# Nanobody substitutions at the helix and loop of an HMA domain

A lysine near the end of a helix was the landmark of this site on an HMA domain-containing protein from Pentapetalae. A tyrosine-bearing loop followed it, leading into a strand. The binder was a 119-residue nanobody (VHH).

Target sequence: MKKKIVMEVQMKCDKCRTKAMQTVAKAYGVEFIGLEGERRDKVVVTGDGIDSIELAKSLRKKVGRTDIISVADVKPK

Starting nanobody: QVKLQESGGGLVQPGESLTLSCAVSVRLSILNVLGWYRQAPGKQREMVASILRLGNELYLDSVKGRFTVSRDNTKNTVKLQMNSLKPEDTAIYYCNAVLNRRSGLNDYWGQGTQVTVSS

Predicted starting complex, target first:
């Protein structure tokens, strides 16, 4: 089942956005990554079979404080 | 097993362009992520540009607008167009492919190609 996950990530370093995108891109099931928000600190992820808890744990370990804002199922039209 | 072979590196002057190419031994459509990393002496390898399966392109902030990643699904190649090169772009550039399966992640790397931008 495809999901859309929005996470807010603390981006306190020069290359944190890139590190976040790299981390998420290598996670199982990820198909799309976007950065949103005025500070580009909301990571939007879409994919099939994503484990949102494991994804957030990876971001906390490699980048910084990470909160899952939403997880929603997405059906193709 | 995925094999990656880079080409196109070299020595250039600031402001010049280079195109890196990566031949991939499998159809690109089975791969989750394709892209380019670089590593300068004494520094950690960093993502420069990636393209996700559905075409979503990701870039290192400092190369955005100067570098373009692309793929050709019929030729099984990934390219990095590097424009307006600067001395800080000097590094070994690696092609990377990710095959992400339920049993785990497989990360594949090319041998690297040197890009040197003279100061």
């Amino acid at each position: 089942m495809k999901k859309k996950i929005v996470m807010e990530v603390q981006m306190k370093c020069d290359k944190c956005r890139t590190k976040a995108m790299q981390t998420v891109a290598k996670a199982y099931g990820v198909e799309f990554i976007g950065l949103e928000g005025e500070r580009r600190d909301k990571v939007v992820v879409t994919g099939d079979g994503i484990d949102s808890i494991e994804l957030a744990k990876s971001l906390r370990k490699k980048v910084g404080r990470t909160d899952i804002i939403s997880v929603a199922d997405v059906k193709p039209k | 097993q995925v094999k990656l072979q880079e080409s196109g590196g070299g020595l250039v002057q600031p402001g010049e362009s280079l195109t890196l190419s990566c031949a991939v031994s499998v159809r690109l459509s089975i791969l989750n992520v394709l892209g380019w990393y670089r590593q300068a002496p004494g520094k950690q390898r960093e993502m420069v540009a990636s393209i996700l399966r559905l075409g979503n392109e990701l870039y290192l902030d400092s190369v955005k607008g100067r570098f373009t990643v692309s793929r050709d699904n019929t030729k099984n190649t990934v390219k990095l167009q590097m424009n307006s090169l600067k001395p800080e772009d000097t590094a070994i550039y690696y092609c990377n492919a990710v095959l992400n399966r339920r049993s785990g992640l497989n990360d594949y790397w090319g041998q690297g190609t040197q890009v040197t931008v003279s100061s």

All structures and binding outcomes here were predicted from modeled complexes, not measured. Numbering runs sequentially along each chain, without an antibody scheme. Each variant was compared with the parent sequence, meaning the best design up to that point.

## CDR3 at the target's K26 and Y28

The first variant combined N100D and D107M in the binder's CDR3. N100 had hydrogen-bonded to the backbone of target K26 and A27 and rested against Y28, while D107 had formed a salt bridge with K26. Relative to the parent sequence, the pair greatly weakened the predicted association. No reliable pose emerged. Methionine could not supply the charge pairing, a plausible cause, although N100D may also have contributed.

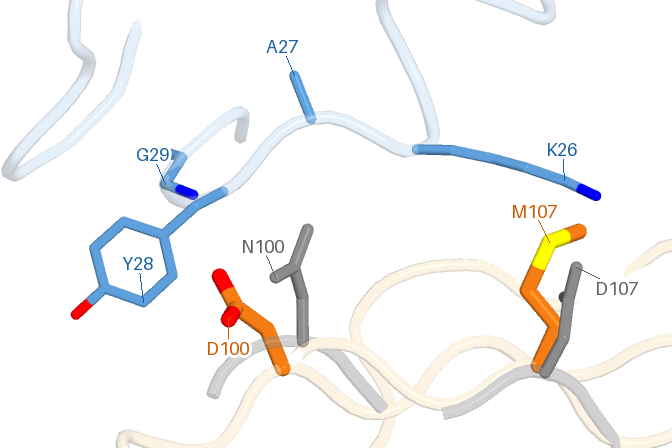
N100D and D107M laid onto the parent's pose near target K26, A27, Y28 and G29, with old side chains gray, new ones orange and target residues blue. Here and below, any dashes link polar atoms that lie close in one sampled model; the text counts only contacts that most of the models share.

N100M alone replaced the same hydrogen-bonding asparagine. With it applied, predicted binding went down. Methionine lay against target K26 and A27 without the backbone bonds, and binder R102 lost contact with Y28. A long nonpolar side chain probably suited this exposed backbone poorly.

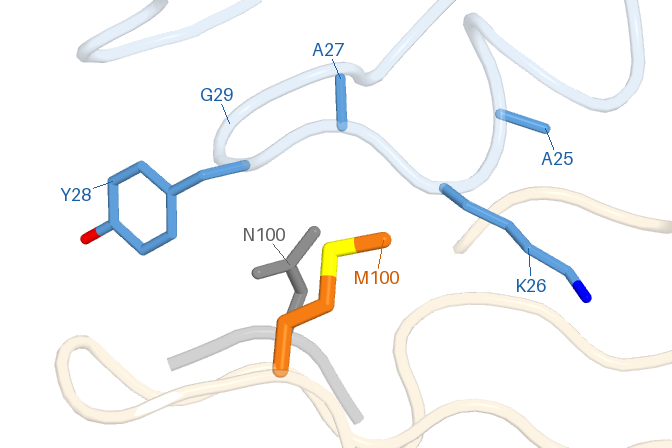
N100M beside target A25 through G29.

R101G and D107H changed a binder arginine that grazed target Y28 and the aspartate paired with K26. Predicted affinity afterward was sharply reduced. The complex could not be modeled with confidence. Losing the negative charge may have mattered, but glycine could also have loosened CDR3.

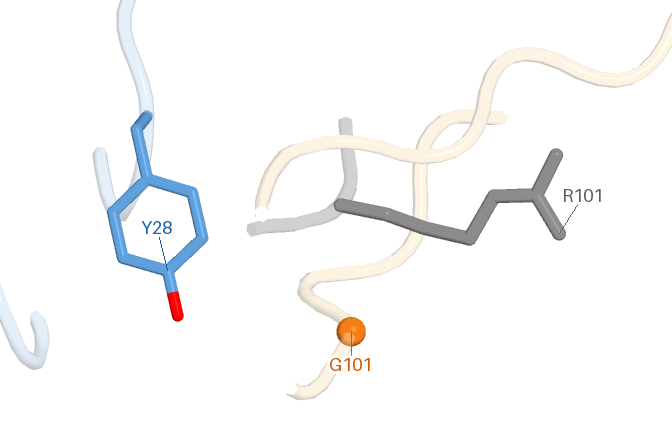
R101G near target Y28.

## CDR1 and CDR2 along the helix and strand

Y59F removed a hydroxyl from a CDR2 residue that only brushed target T18 and M21. It did not appreciably alter the predicted association, and the parent sequence stayed. Phenylalanine made the same marginal contacts, suggesting that the hydroxyl contributed little.

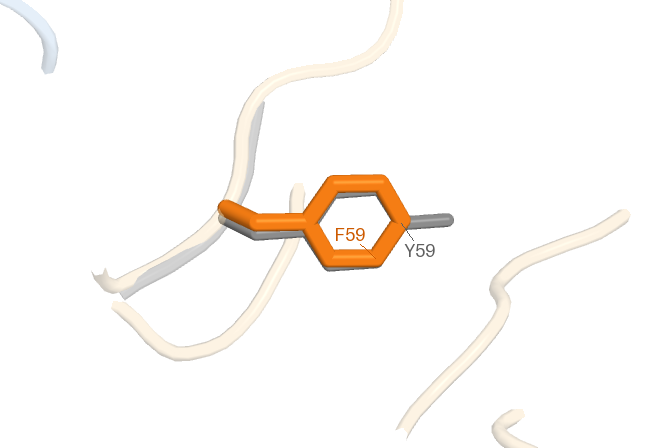
Y59F, with no target residue close enough to draw.

N32Q and N56Q lengthened two binder asparagines. N32 in CDR1 had no consistent target contact, whereas N56 in CDR2 lay against target F32 and hydrogen-bonded to the I33 backbone. With both applied, predicted binding went up, and this became the parent sequence. Q56 preserved those contacts, while Q32 formed hydrogen bonds to the backbone of target A25 and A27. Its extra reach was an attractive explanation, though neither substitution was tested alone.

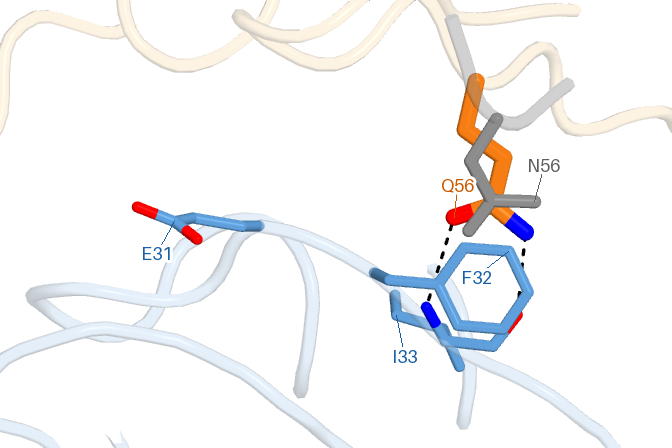
N56Q against target E31, F32 and I33.

## CDR3 and CDR2 around the target loop

N100S shortened a binder residue that now bonded to the target K26 backbone and touched Y28. Predicted affinity was essentially unchanged, so N100 was kept. Serine hydrogen-bonded to the backbone of K26 and Y28. Taken with the methionine result, this suggested that a small polar side chain fitted here.

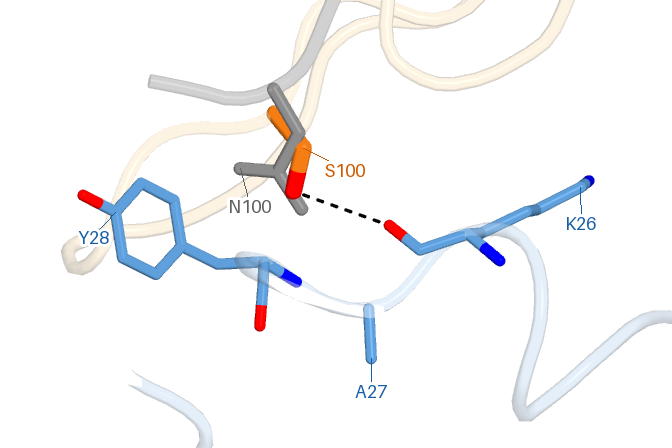
N100S beside target K26, A27 and Y28.

L105P replaced a CDR3 leucine that leaned on target K26. The substitution strengthened the predicted association and was carried forward. Proline made no persistent target contact, so the contacts did not explain the gain. Its ring restricts backbone motion and might have steadied CDR3 in a useful shape.

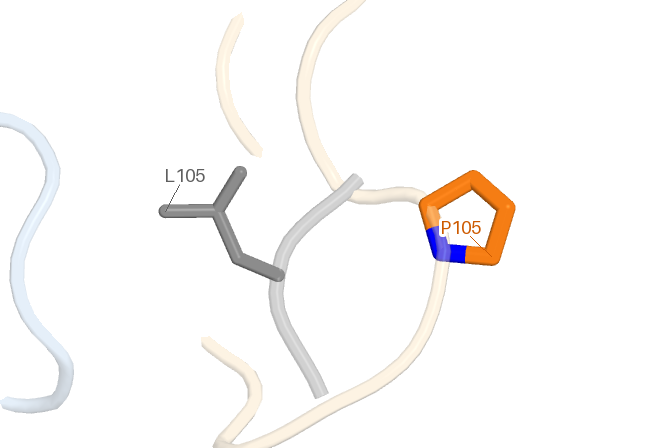
L105P, with the old binder laid onto the new pose and no target residue near enough to draw.

L52R and R101W came together. In this parent, binder L52 lightly touched target A25, V30 and E31, and R101 skimmed Y28. With both applied, predicted binding fell steeply. There was no dependable pose to inspect. A charge beside a largely nonpolar patch or a bulky ring in CDR3 could each have been responsible.

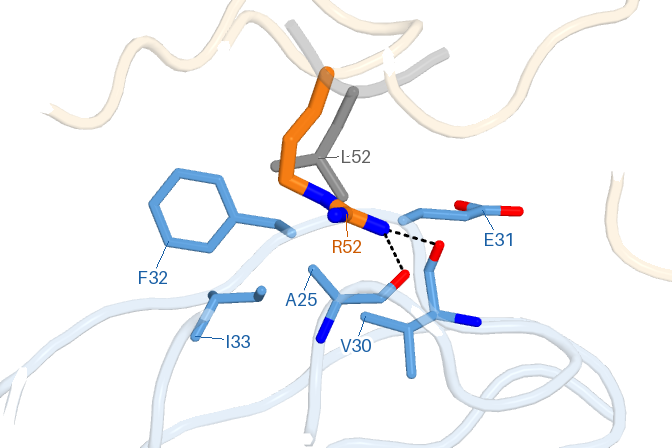
L52R near target A25 and V30 through I33.

R101E reversed the charge of the binder arginine at the fringe of target Y28. Predicted affinity was reduced. Glutamate found no stable contact, binder R102 lost Y28, and N100 lost a hydrogen bond to the target G29 backbone. The effect was probably indirect, through the arrangement of CDR3.

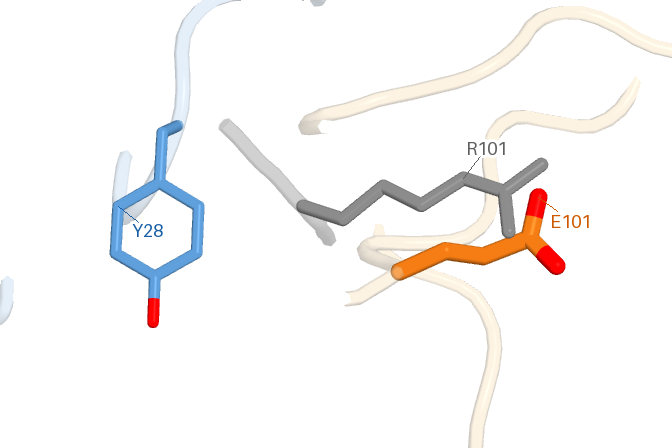
R101E near target Y28.

N100M was then paired with R102Y. Both original binder residues touched target Y28, and N100 also bonded to the G29 backbone. Relative to the parent sequence, the pair weakened the predicted association. M100 retained Y28 but lost the hydrogen bond, and Y102 made no lasting contact. Since N100M had already been unfavorable in an earlier parent, the tyrosine's share was uncertain.

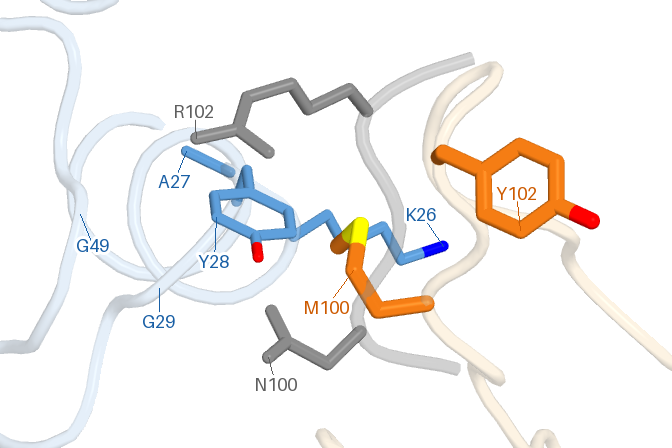
N100M and R102Y with target K26 through G29 and G49.

R101K exchanged the binder arginine grazing target Y28 for another positive residue. Predicted binding stayed about flat, and arginine was retained. Lysine touched Y28 just as lightly. Alongside R101E, this implied that charge mattered more here than the exact side chain.

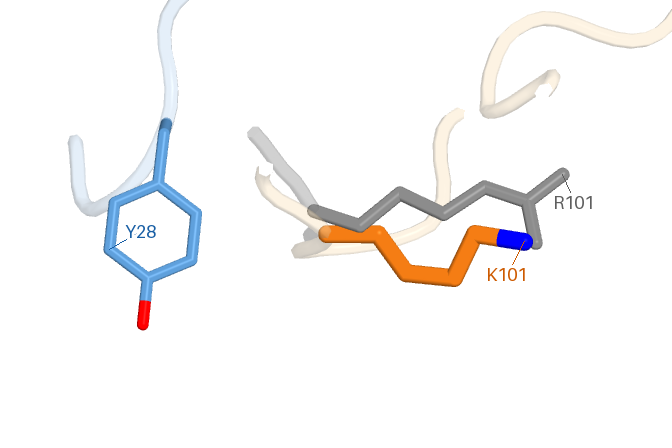
R101K near target Y28.

## The strand edge and the K26 helix

L54Y and D107A altered a CDR2 leucine resting on target E31 and the CDR3 aspartate that lay against K26 and formed a salt bridge with it. Predicted affinity was greatly reduced. No convincing pose was found. Alanine necessarily removed the charge pair, but crowding by tyrosine could not be excluded.

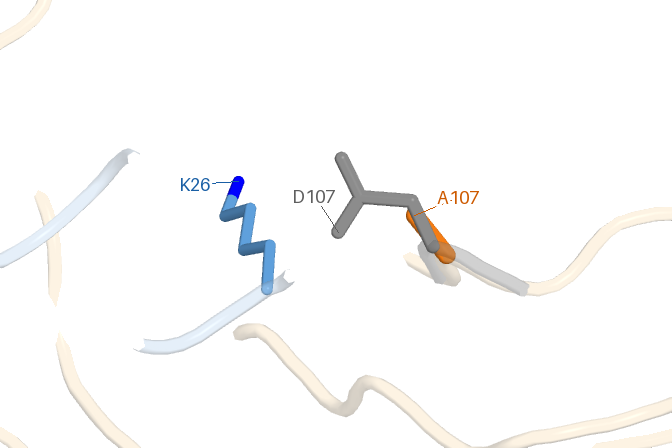
D107A laid onto the parent's pose beside target K26.

V33I and Q56R enlarged two binder residues. V33 sat against target A25, while Q56 contacted F32 and bonded to the I33 backbone. The pair severely weakened the predicted association. The model settled on no trustworthy pose. Isoleucine might have crowded the helix, or arginine might have fitted the strand edge less well than an amide.

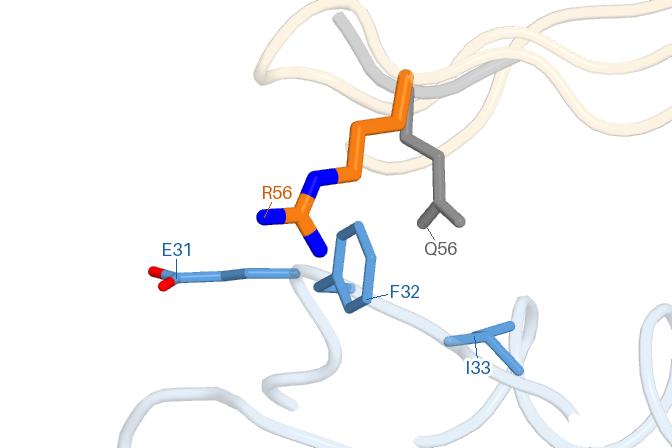
Q56R laid onto the parent's pose at target E31, F32 and I33.

## The CDR loops at Y28 and E31

Q32D and R102F replaced the binder glutamine bonded to the backbone of target A25, A27 and G29, and the arginine lying on Y28. With both applied, predicted binding went down. Neither new residue held a consistent contact, and binder V33 lost A25. Aspartate is shorter than glutamine and cannot donate hydrogen bonds to backbone carbonyls, which offered a likely explanation, though phenylalanine may have shared the blame.

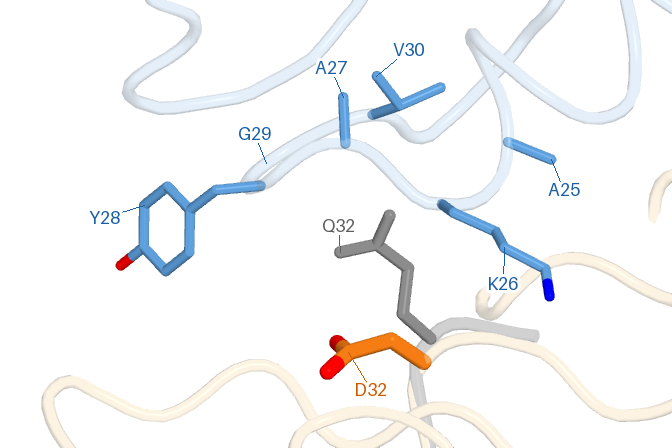
Q32D beside target A25 through V30.

R53I and R102M removed two binder arginines, the first salt-bridged to target E31 and the second resting on Y28. Predicted affinity improved, making this the parent sequence. I53 only brushed V30 and E31, while M102 kept the Y28 contact. Binder Q32 settled against K26 and A27 and traded its G29 backbone bond for one to V30. Flexible methionine may have suited the tyrosine ring, and shedding positive charge may have helped against this lysine-rich target, but the contributions were not separated.

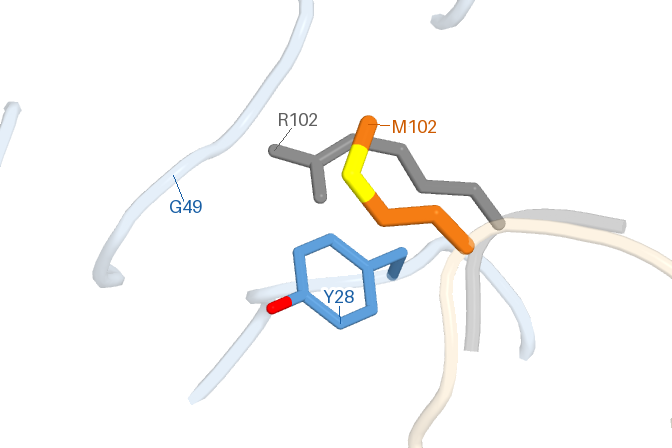
R102M with target Y28 and G49.

L54I and D107E made conservative changes to the binder leucine on target E31 and the aspartate paired with K26. Relative to the parent sequence, they greatly weakened the predicted association. Yet I54 touched E31 and F32, and E107 kept the salt bridge. Binder Q32 lost its contacts with the K26 and A27 side chains and its V30 backbone bond, while regaining the G29 bond. Altered side-chain geometry may have shifted the fit, but the contacts did not account for so large a drop.

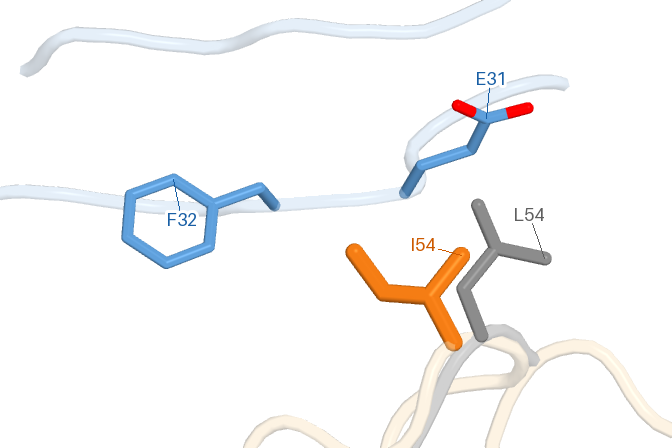
L54I against target E31 and F32.

## The whole interface

The best design was the R53I and R102M variant, which also carried N32Q, N56Q and L105P. Its interface was modeled confidently, and its predicted binding was far better than the starting nanobody's.

Final nanobody: QVKLQESGGGLVQPGESLTLSCAVSVRLSILQVLGWYRQAPGKQREMVASILILGQELYLDSVKGRFTVSRDNTKNTVKLQMNSLKPEDTAIYYCNAVLNRMSGPNDYWGQGTQVTVSS

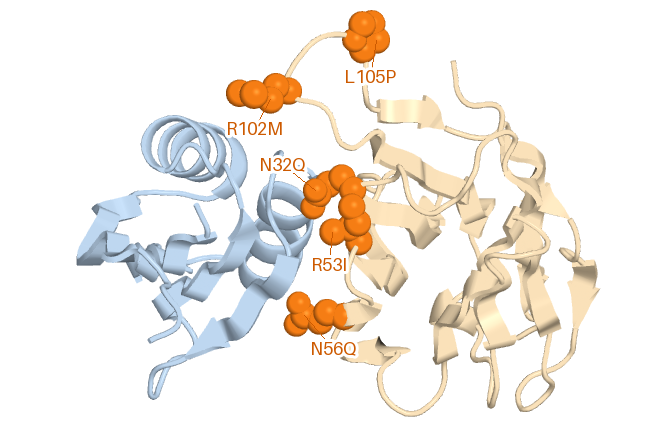
The final complex, with the target pale blue, the binder pale orange and side chains that differ from the start as orange spheres.

The predictions favored surrounding target K26 with binder V33, Y37, V98 and an aspartate at 107. Every variant that replaced D107 fared far worse, although each carried a second substitution. The best design also used glutamines at 32 and 56 to reach the target's loop and strand backbone, and nonpolar L52 and L54 along the strand. Its framework covered the helix with M47 and L60, while E46 and D61 paired with target K15 and R40. Those framework contacts were never varied.

In CDR3, the predictions favored a small polar residue at 100, a positive one at 101 and proline at 105. Methionine at 102, against target Y28, was favored together with isoleucine at 53. They argued against methionine at 100 and glutamate at 101. With less certainty, because the substitutions came in pairs, they also discouraged aspartate at 32, aromatics at 102, arginine at 52 or 56, isoleucine at 33, and replacing L54.